# Fitting a helical minibinder to a curlin-associated protein

Our starting design is an 88-residue minibinder that lays two helices across the strands and loops of its target, a curlin-associated protein from Burkholderiales.

Target sequence: MKISLSTLALGLAVAFGAPAMAANTGTVSQVGYNNDAGITQAYNDSGMSSISQNGTYNIATSNQQGNESASSKITQSDYNNSASVNQTNNDDLAKSTVYQDGTYNVAKVNQWDGENVTATATQVGYNNYANISQTGSNQTATSYQSGTYNVANISQK

Starting binder: SEEIEAVHEQMQQAHQEYREKSNELNEESQALLAEVYAASEDSDDPEAKRLRKEIQEDFNAKEEELDQEHLQQMQELREQLQEAMRQS

In silico complex, binder last:
Amino acid sequence: MKISLSTLALGLAVAFGAPAMAANTGTVSQVGYNNDAGITQAYNDSGMSSISQNGTYNIATSNQQGNESASSKITQSDYNNSASVNQTNNDDLAKSTVYQDGTYNVAKVNQWDGENVTATATQVGYNNYANISQTGSNQTATSYQSGTYNVANISQK
Amino acid sequence: SEEIEAVHEQMQQAHQEYREKSNELNEESQALLAEVYAASEDSDDPEAKRLRKEIQEDFNAKEEELDQEHLQQMQELREQLQEAMRQS
């Protein structure tokens, strides 16, 4: 059986023996043609995910599992941009912001087993690639790409 | 030109195939993590932590391989595009 939580998923963290007050908010706004967005939120104390797509063939996924407080914002404009944000088992705040305006840009953010990790990826142009991977404490990563075929990799441990 | 269009179509196809493979990898990893969370009475249990770390490290390795293949493919197509533009 495939476990899939699509748009506006409410994650309930249940710990029998004590009530859990899990609060997840997922918002998808799509304007244009054949945009694809997926939000999965489970086992978070607090999860906030927002995907905004304005264009054609943009794909965005935001996965938040096992976080104390996770925040993800993906904004895509124009054509065939791809974004993936995975926030897994983070303490304190895990925050990710992805902005893509152009064509064939790829952004990936993986924040896992972290504590107070923040990532920002901004891409304007054609075929730019950004990969931000964070684990550990008090990590901040910022990538800004403007142009064509730029490659950025940030790995923080 | 016809050559330039052909390279652009190959870029679009390569990007689509990459997105499909990347999504499948994400879904597999997320499903395994959800199973560990559902089976755990305490998220701080050492066995649960070990399993989640193993899942994450496997995902990281597979993702890196997939991304390196994609970046190499797009670089090859970029070179083909530049050659086609020189001939037009």

Every structure and every effect on binding here is a computed estimate, and none has been measured.

Along the binder's first helix, His15 and Arg19 hydrogen-bond to the target's Asn80, while Gln30 and Tyr37 lie against its Gln65. The second helix runs from Gln56, beside target Trp112, to Arg78, beside target Tyr149. The helices meet over the target's Lys108, which takes hydrogen bonds from binder Tyr18 and Ser22 and forms salt bridges with Glu63 and Asp67.

Each round makes one or more swaps in the binder and compares the result with the current lead, the best design so far.

## Round 1: A34N

Our model suggests that A34N hinders recognition of the target. Ala34, in the first helix, makes a backbone hydrogen bond to target Gln65. With asparagine that bond disappears, leaving only glancing contact with the target's Ala42, Tyr43 and Gln65. The larger side chain may prevent a close approach, so we keep alanine.

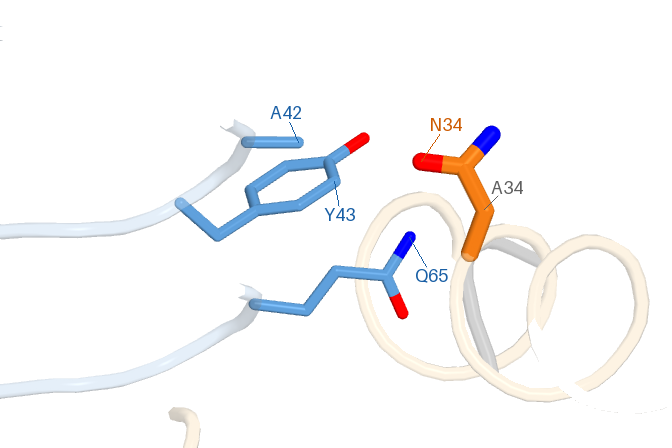
A34N beside target Ala42, Tyr43 and Gln65, with the old side chain in gray, the new one in orange and target residues in blue. In every panel, a dashed line is a polar contact in that particular model; the discussion ignores those that don't recur across predictions.

## Round 2: E63Q

The binder with E63Q is a far weaker predicted hit than the current lead. Glu63, in the second helix, pairs with target Lys108 and hydrogen-bonds to Asn110. Glutamine keeps the shape but drops the charge. The binder adopts a different pose, with Gln63 just grazing target Ser84 and Asn86. The salt bridge probably helps set the whole alignment, and glutamate stays.

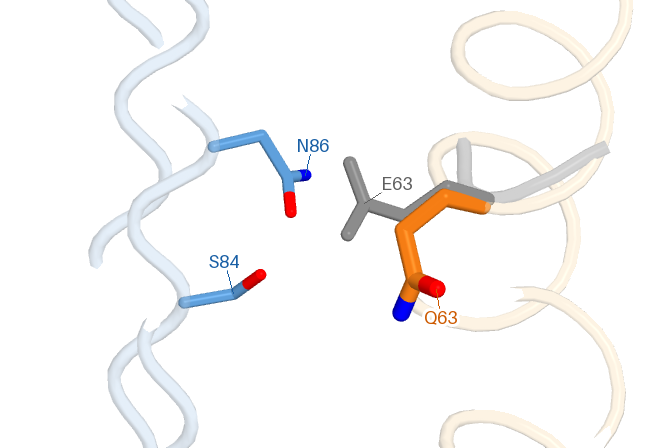
E63Q with target Ser84 and Asn86, the old binder overlaid on the new pose.

## Round 3: H8I and F59L

Incorporating H8I and F59L is expected to reduce affinity sharply. His8, in the first helix, only brushes target Tyr104 and Tyr126, and Phe59, in the second, only brushes Asn86 and Asn110. Yet the double variant cannot be placed reliably on the target. Such light contacts don't explain the loss, and we can't tell which swap is responsible. Neither is kept.

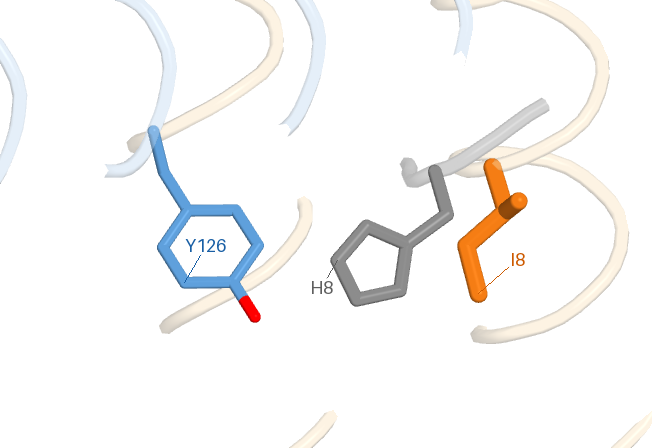
H8I near target Tyr126.

## Round 4: Y18M

The Y18M variant is predicted to bind much less tightly than the current lead. Tyr18 rests against target Val106 and Lys108 and hydrogen-bonds to the lysine. Methionine still touches Lys108 but has no hydroxyl to offer. The pose shifts, and although binder His8 and Gln12 find new contacts, His15 and Arg19 lose their bonds to target Asn80. Tyrosine seems to hold this helix in register, and it stays.

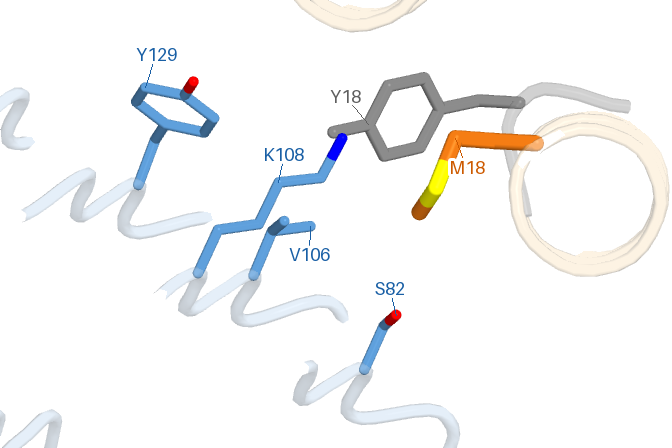
Y18M among target Ser82, Val106, Lys108 and Tyr129.

## Round 5: L71F

Next comes L71F, and predicted affinity worsens. Leu71, in the second helix, sits against target Tyr129 and Val151. Phenylalanine keeps Val151 but trades Tyr129 for Tyr149. Both side chains are hydrophobic, so the difference is probably one of shape. We keep leucine.

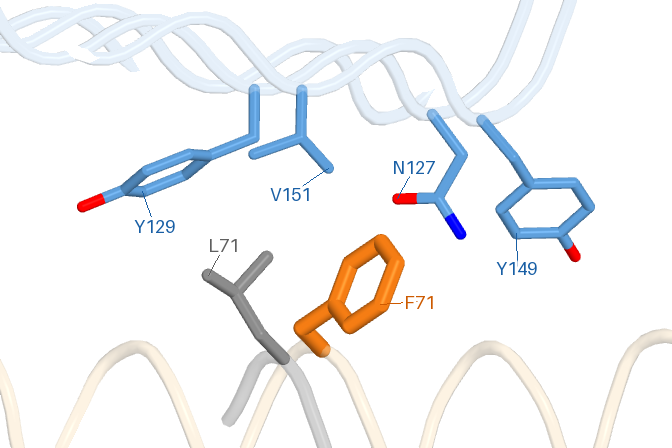
L71F with target Asn127, Tyr129, Tyr149 and Val151.

## Round 6: H15Y

Our model suggests that H15Y enhances recognition of the target. His15 bonds to the backbone of target Asn80 and leans on Tyr104. Tyrosine does both, and also lies against Asn80 and bonds to the backbone of Ser82. Next door, binder Gln16 gains a hydrogen bond to Asn80. A longer aromatic with a polar tip appears to suit this site, and the variant becomes the current lead.

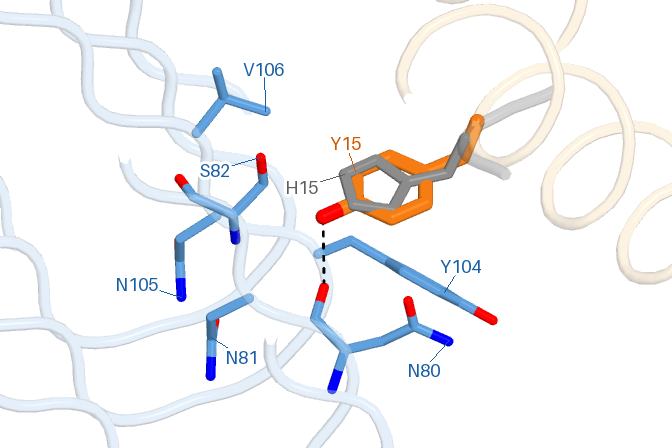
H15Y with target Asn80, Asn81, Ser82, Tyr104, Asn105 and Val106.

## Round 7: R52M

With R52M, we get a weaker predicted hit than the current lead. Arg52, in the second helix, has only marginal contact with target Asn89, and methionine has no lasting contact at all. Binder Ala38 even gains a backbone bond to target Tyr43, so the contacts offer little explanation. Arginine stays.

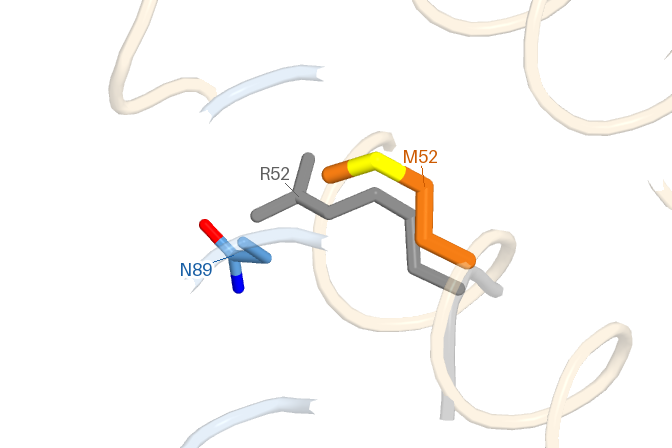
R52M near target Asn89.

## Round 8: L33A and L81H

Incorporating L33A and L81H is predicted to cut affinity substantially. Leu33, in the first helix, covers target Thr88, whereas alanine merely skims Gln65. Leu81, in the second, lightly touches target Tyr149, and histidine loses even that. The pose shifts, breaking binder Ser22's bond to Lys108 and Gln30's backbone bond to Gln65. Lost hydrophobic bulk is a plausible cause, but we can't separate the swaps. Both are dropped.

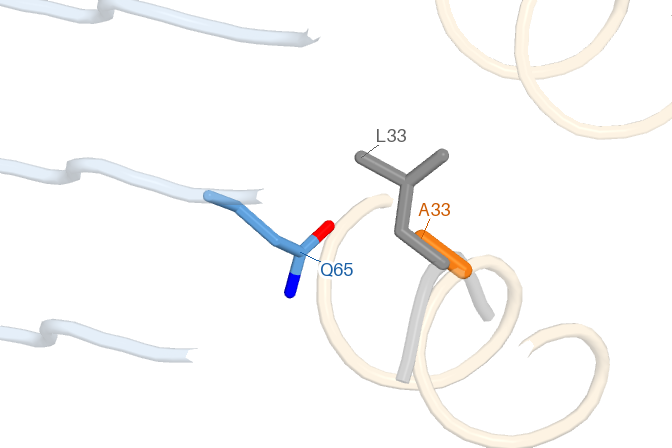
L33A near target Gln65, with the old binder superimposed on the new pose.

## Round 9: Q12Y and D67I

The variant with Q12Y and D67I should, by prediction, bind far less tightly than the current lead. At position 12, either side chain lies against target Tyr104. Asp67 pairs with target Lys108 and hydrogen-bonds to Tyr129, and isoleucine does neither. Binder Tyr18 also loses its bond to Lys108. That disrupted network is the likelier culprit, though neither swap is tested alone. The lead is unchanged.

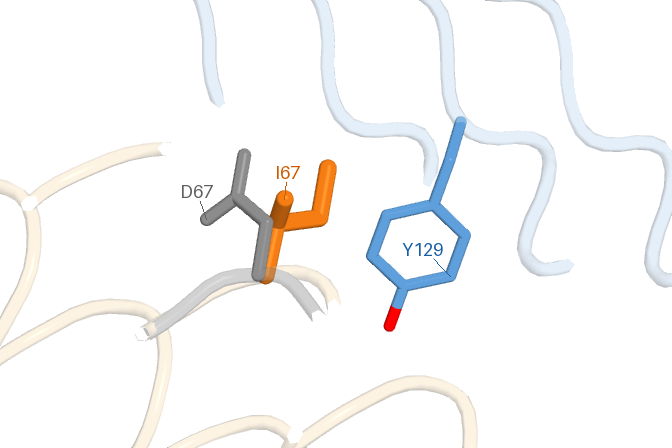
D67I and target Tyr129, the old binder overlaid on the new pose.

## Round 10: S22V

Now we try S22V, and computed affinity falls steeply. Ser22, in the first helix, hydrogen-bonds to target Lys108, whereas valine can only press against it. New bonds from binder Ala34 to Gln65 and from Gln56 to Thr88 don't compensate. Crowding a charged group while removing a polar partner is probably costly, so serine stays.

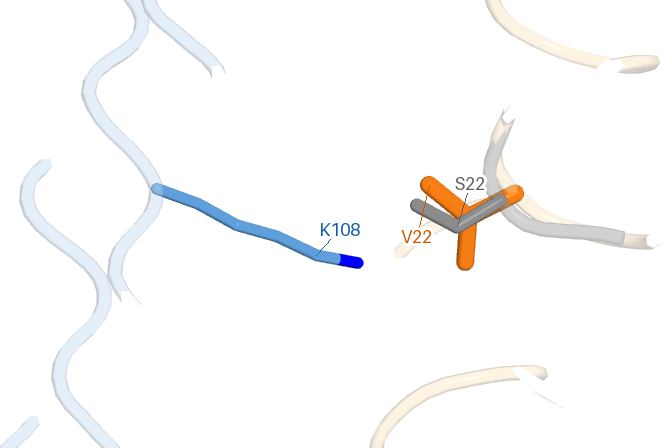
S22V beside target Lys108, with the old binder superimposed on the new pose.

## Round 11: Q12Y and Y15L

Our model suggests that Q12Y with Y15L greatly hinders recognition of the target. Tyr12 now only grazes target Asn80 and Tyr104. Leu15 retains contact with Tyr104 but cannot make tyrosine's bonds to the backbones of Asn80 and Ser82. That fits round 6, but Q12Y has now appeared in two poor pairs and may share the blame. We keep neither swap.

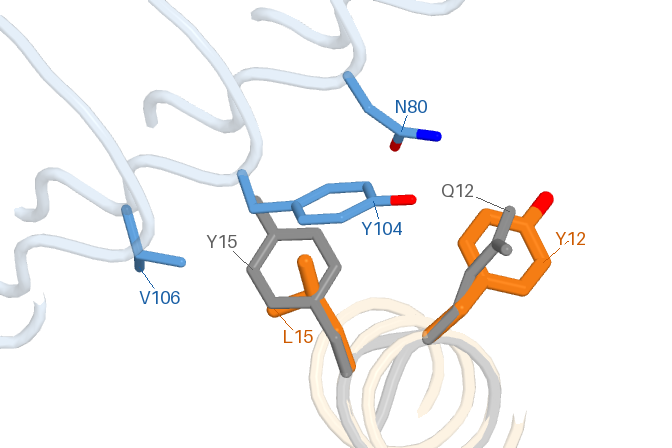
Y15L and Q12Y with target Asn80, Tyr104 and Val106, the old binder overlaid on the new pose.

## Round 12: H8F and A34G

The binder with H8F and A34G is a stronger predicted hit than the current lead. His8 was just brushing target Tyr126, and phenylalanine makes no persistent contact. Ala34's backbone bond to target Gln65 has faded in the lead, and glycine restores it. Binder Asn60 also settles against target Trp112. Less bulk at 34 may allow a closer approach, consistent with round 1, but we can't credit either swap alone. Both go into the new lead.

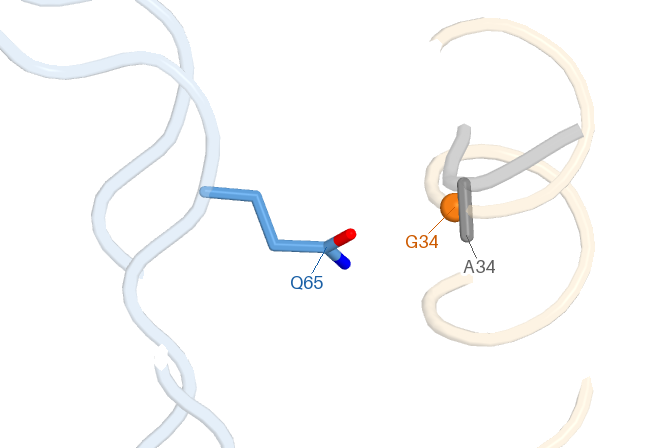
A34G beside target Gln65.

## Round 13: M11I

Incorporating M11I is expected to boost affinity. Met11, in the first helix, reaches target Tyr149, while isoleucine nestles against Tyr104 instead. On the second helix, Glu63 gains a bond to target Asn131 and Met74 meets Asn127, though Asn60 leaves Trp112. The shorter, branched side chain may let both helices seat better. This becomes the current lead.

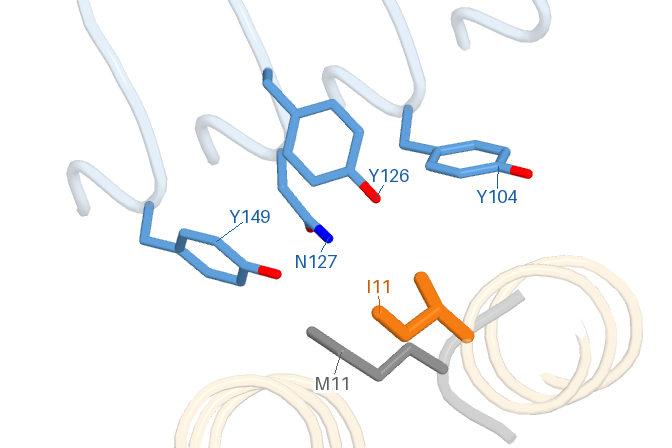
M11I with target Tyr104, Tyr126, Asn127 and Tyr149.

## Round 14: Q56R

The Q56R variant is modelled as binding much less tightly than the current lead. Gln56 lies against target Trp112. Arginine keeps that contact and adds Thr88, but the newly gained Glu63–Asn131 and Met74–Asn127 contacts vanish, and binder Gln30 no longer rests on Asn86. The long, charged side chain may unsettle the fit further along, so glutamine stays.

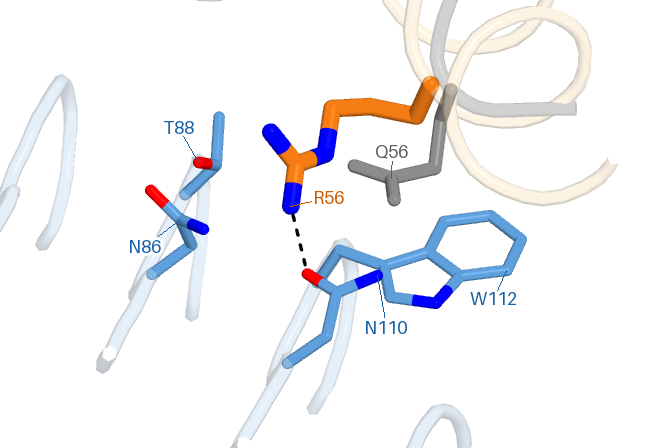
Q56R among target Asn86, Thr88, Asn110 and Trp112.

## Round 15: H70Y

With H70Y, predicted affinity is roughly maintained. His70, in the second helix, sits just within reach of target Asn127. Tyrosine hydrogen-bonds to it, but binder Met74 loses its contact with the same asparagine. The gain and loss may cancel, and the lead stays as it is.

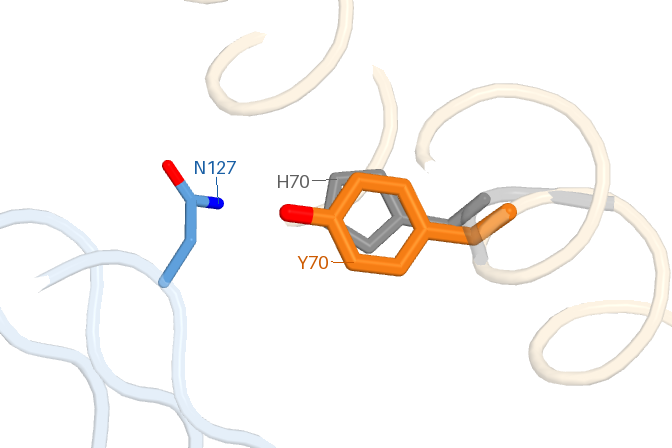
H70Y beside target Asn127.

## Round 16: Q56R and Q73R

Our model suggests that Q56R with Q73R strongly hinders recognition of the target. Position 73, in the second helix, stays clear of the target with either side chain. Arg56 keeps Trp112 and now forms a salt bridge with target Asp113, yet Glu63 again loses its bond to Asn131. Q56R alone also fared far worse, so it could account for this result, even with the new charge pair. Neither swap is kept.

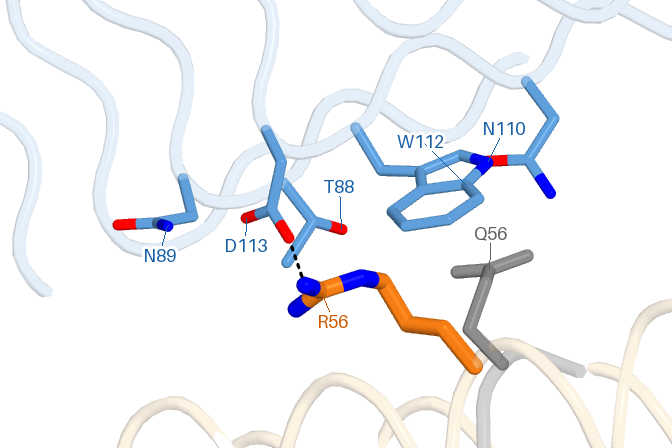
Q56R with target Thr88, Asn89, Asn110, Trp112 and Asp113.

## What this target wants

The best design comes from round 13 and carries H8F, M11I, H15Y and A34G. It is predicted to bind far better than the starting design, with a confidently modelled interface.

Final binder: SEEIEAVFEQIQQAYQEYREKSNELNEESQALLGEVYAASEDSDDPEAKRLRKEIQEDFNAKEEELDQEHLQQMQELREQLQEAMRQS

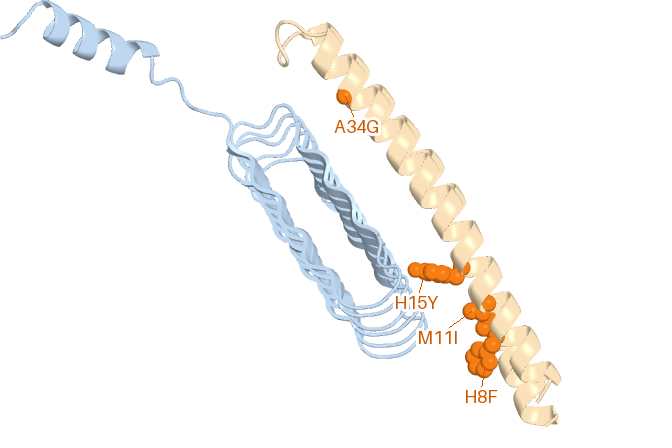
The final complex, with the target in pale blue, the binder in pale orange and side chains that differ from the start as orange spheres.

Above all, the predictions favor polar partners around the target's Lys108: tyrosine at binder position 18, serine at 22, and acids at 63 and 67. The case for Asp67 is less direct, since it changed only alongside another swap.

Near the target's Asn80 and Tyr104, they favor tyrosine at 15, which joins Arg19 in bonding to the target backbone, and isoleucine at 11. Elsewhere they favor leucine at 71 against target Tyr129 and Val151, and glutamine at 56 against Trp112. More tentatively, they support leucine at 33 over target Thr88 and a very small residue at 34 beside Gln65.

The changes they disfavor are removing charges or hydroxyls around Lys108, placing larger side chains at 34, 56 or 71, and assuming that a lightly touching residue such as Arg52 is free to change. In these models, a new hydrogen bond or salt bridge counts for little if the rest of the interface loosens.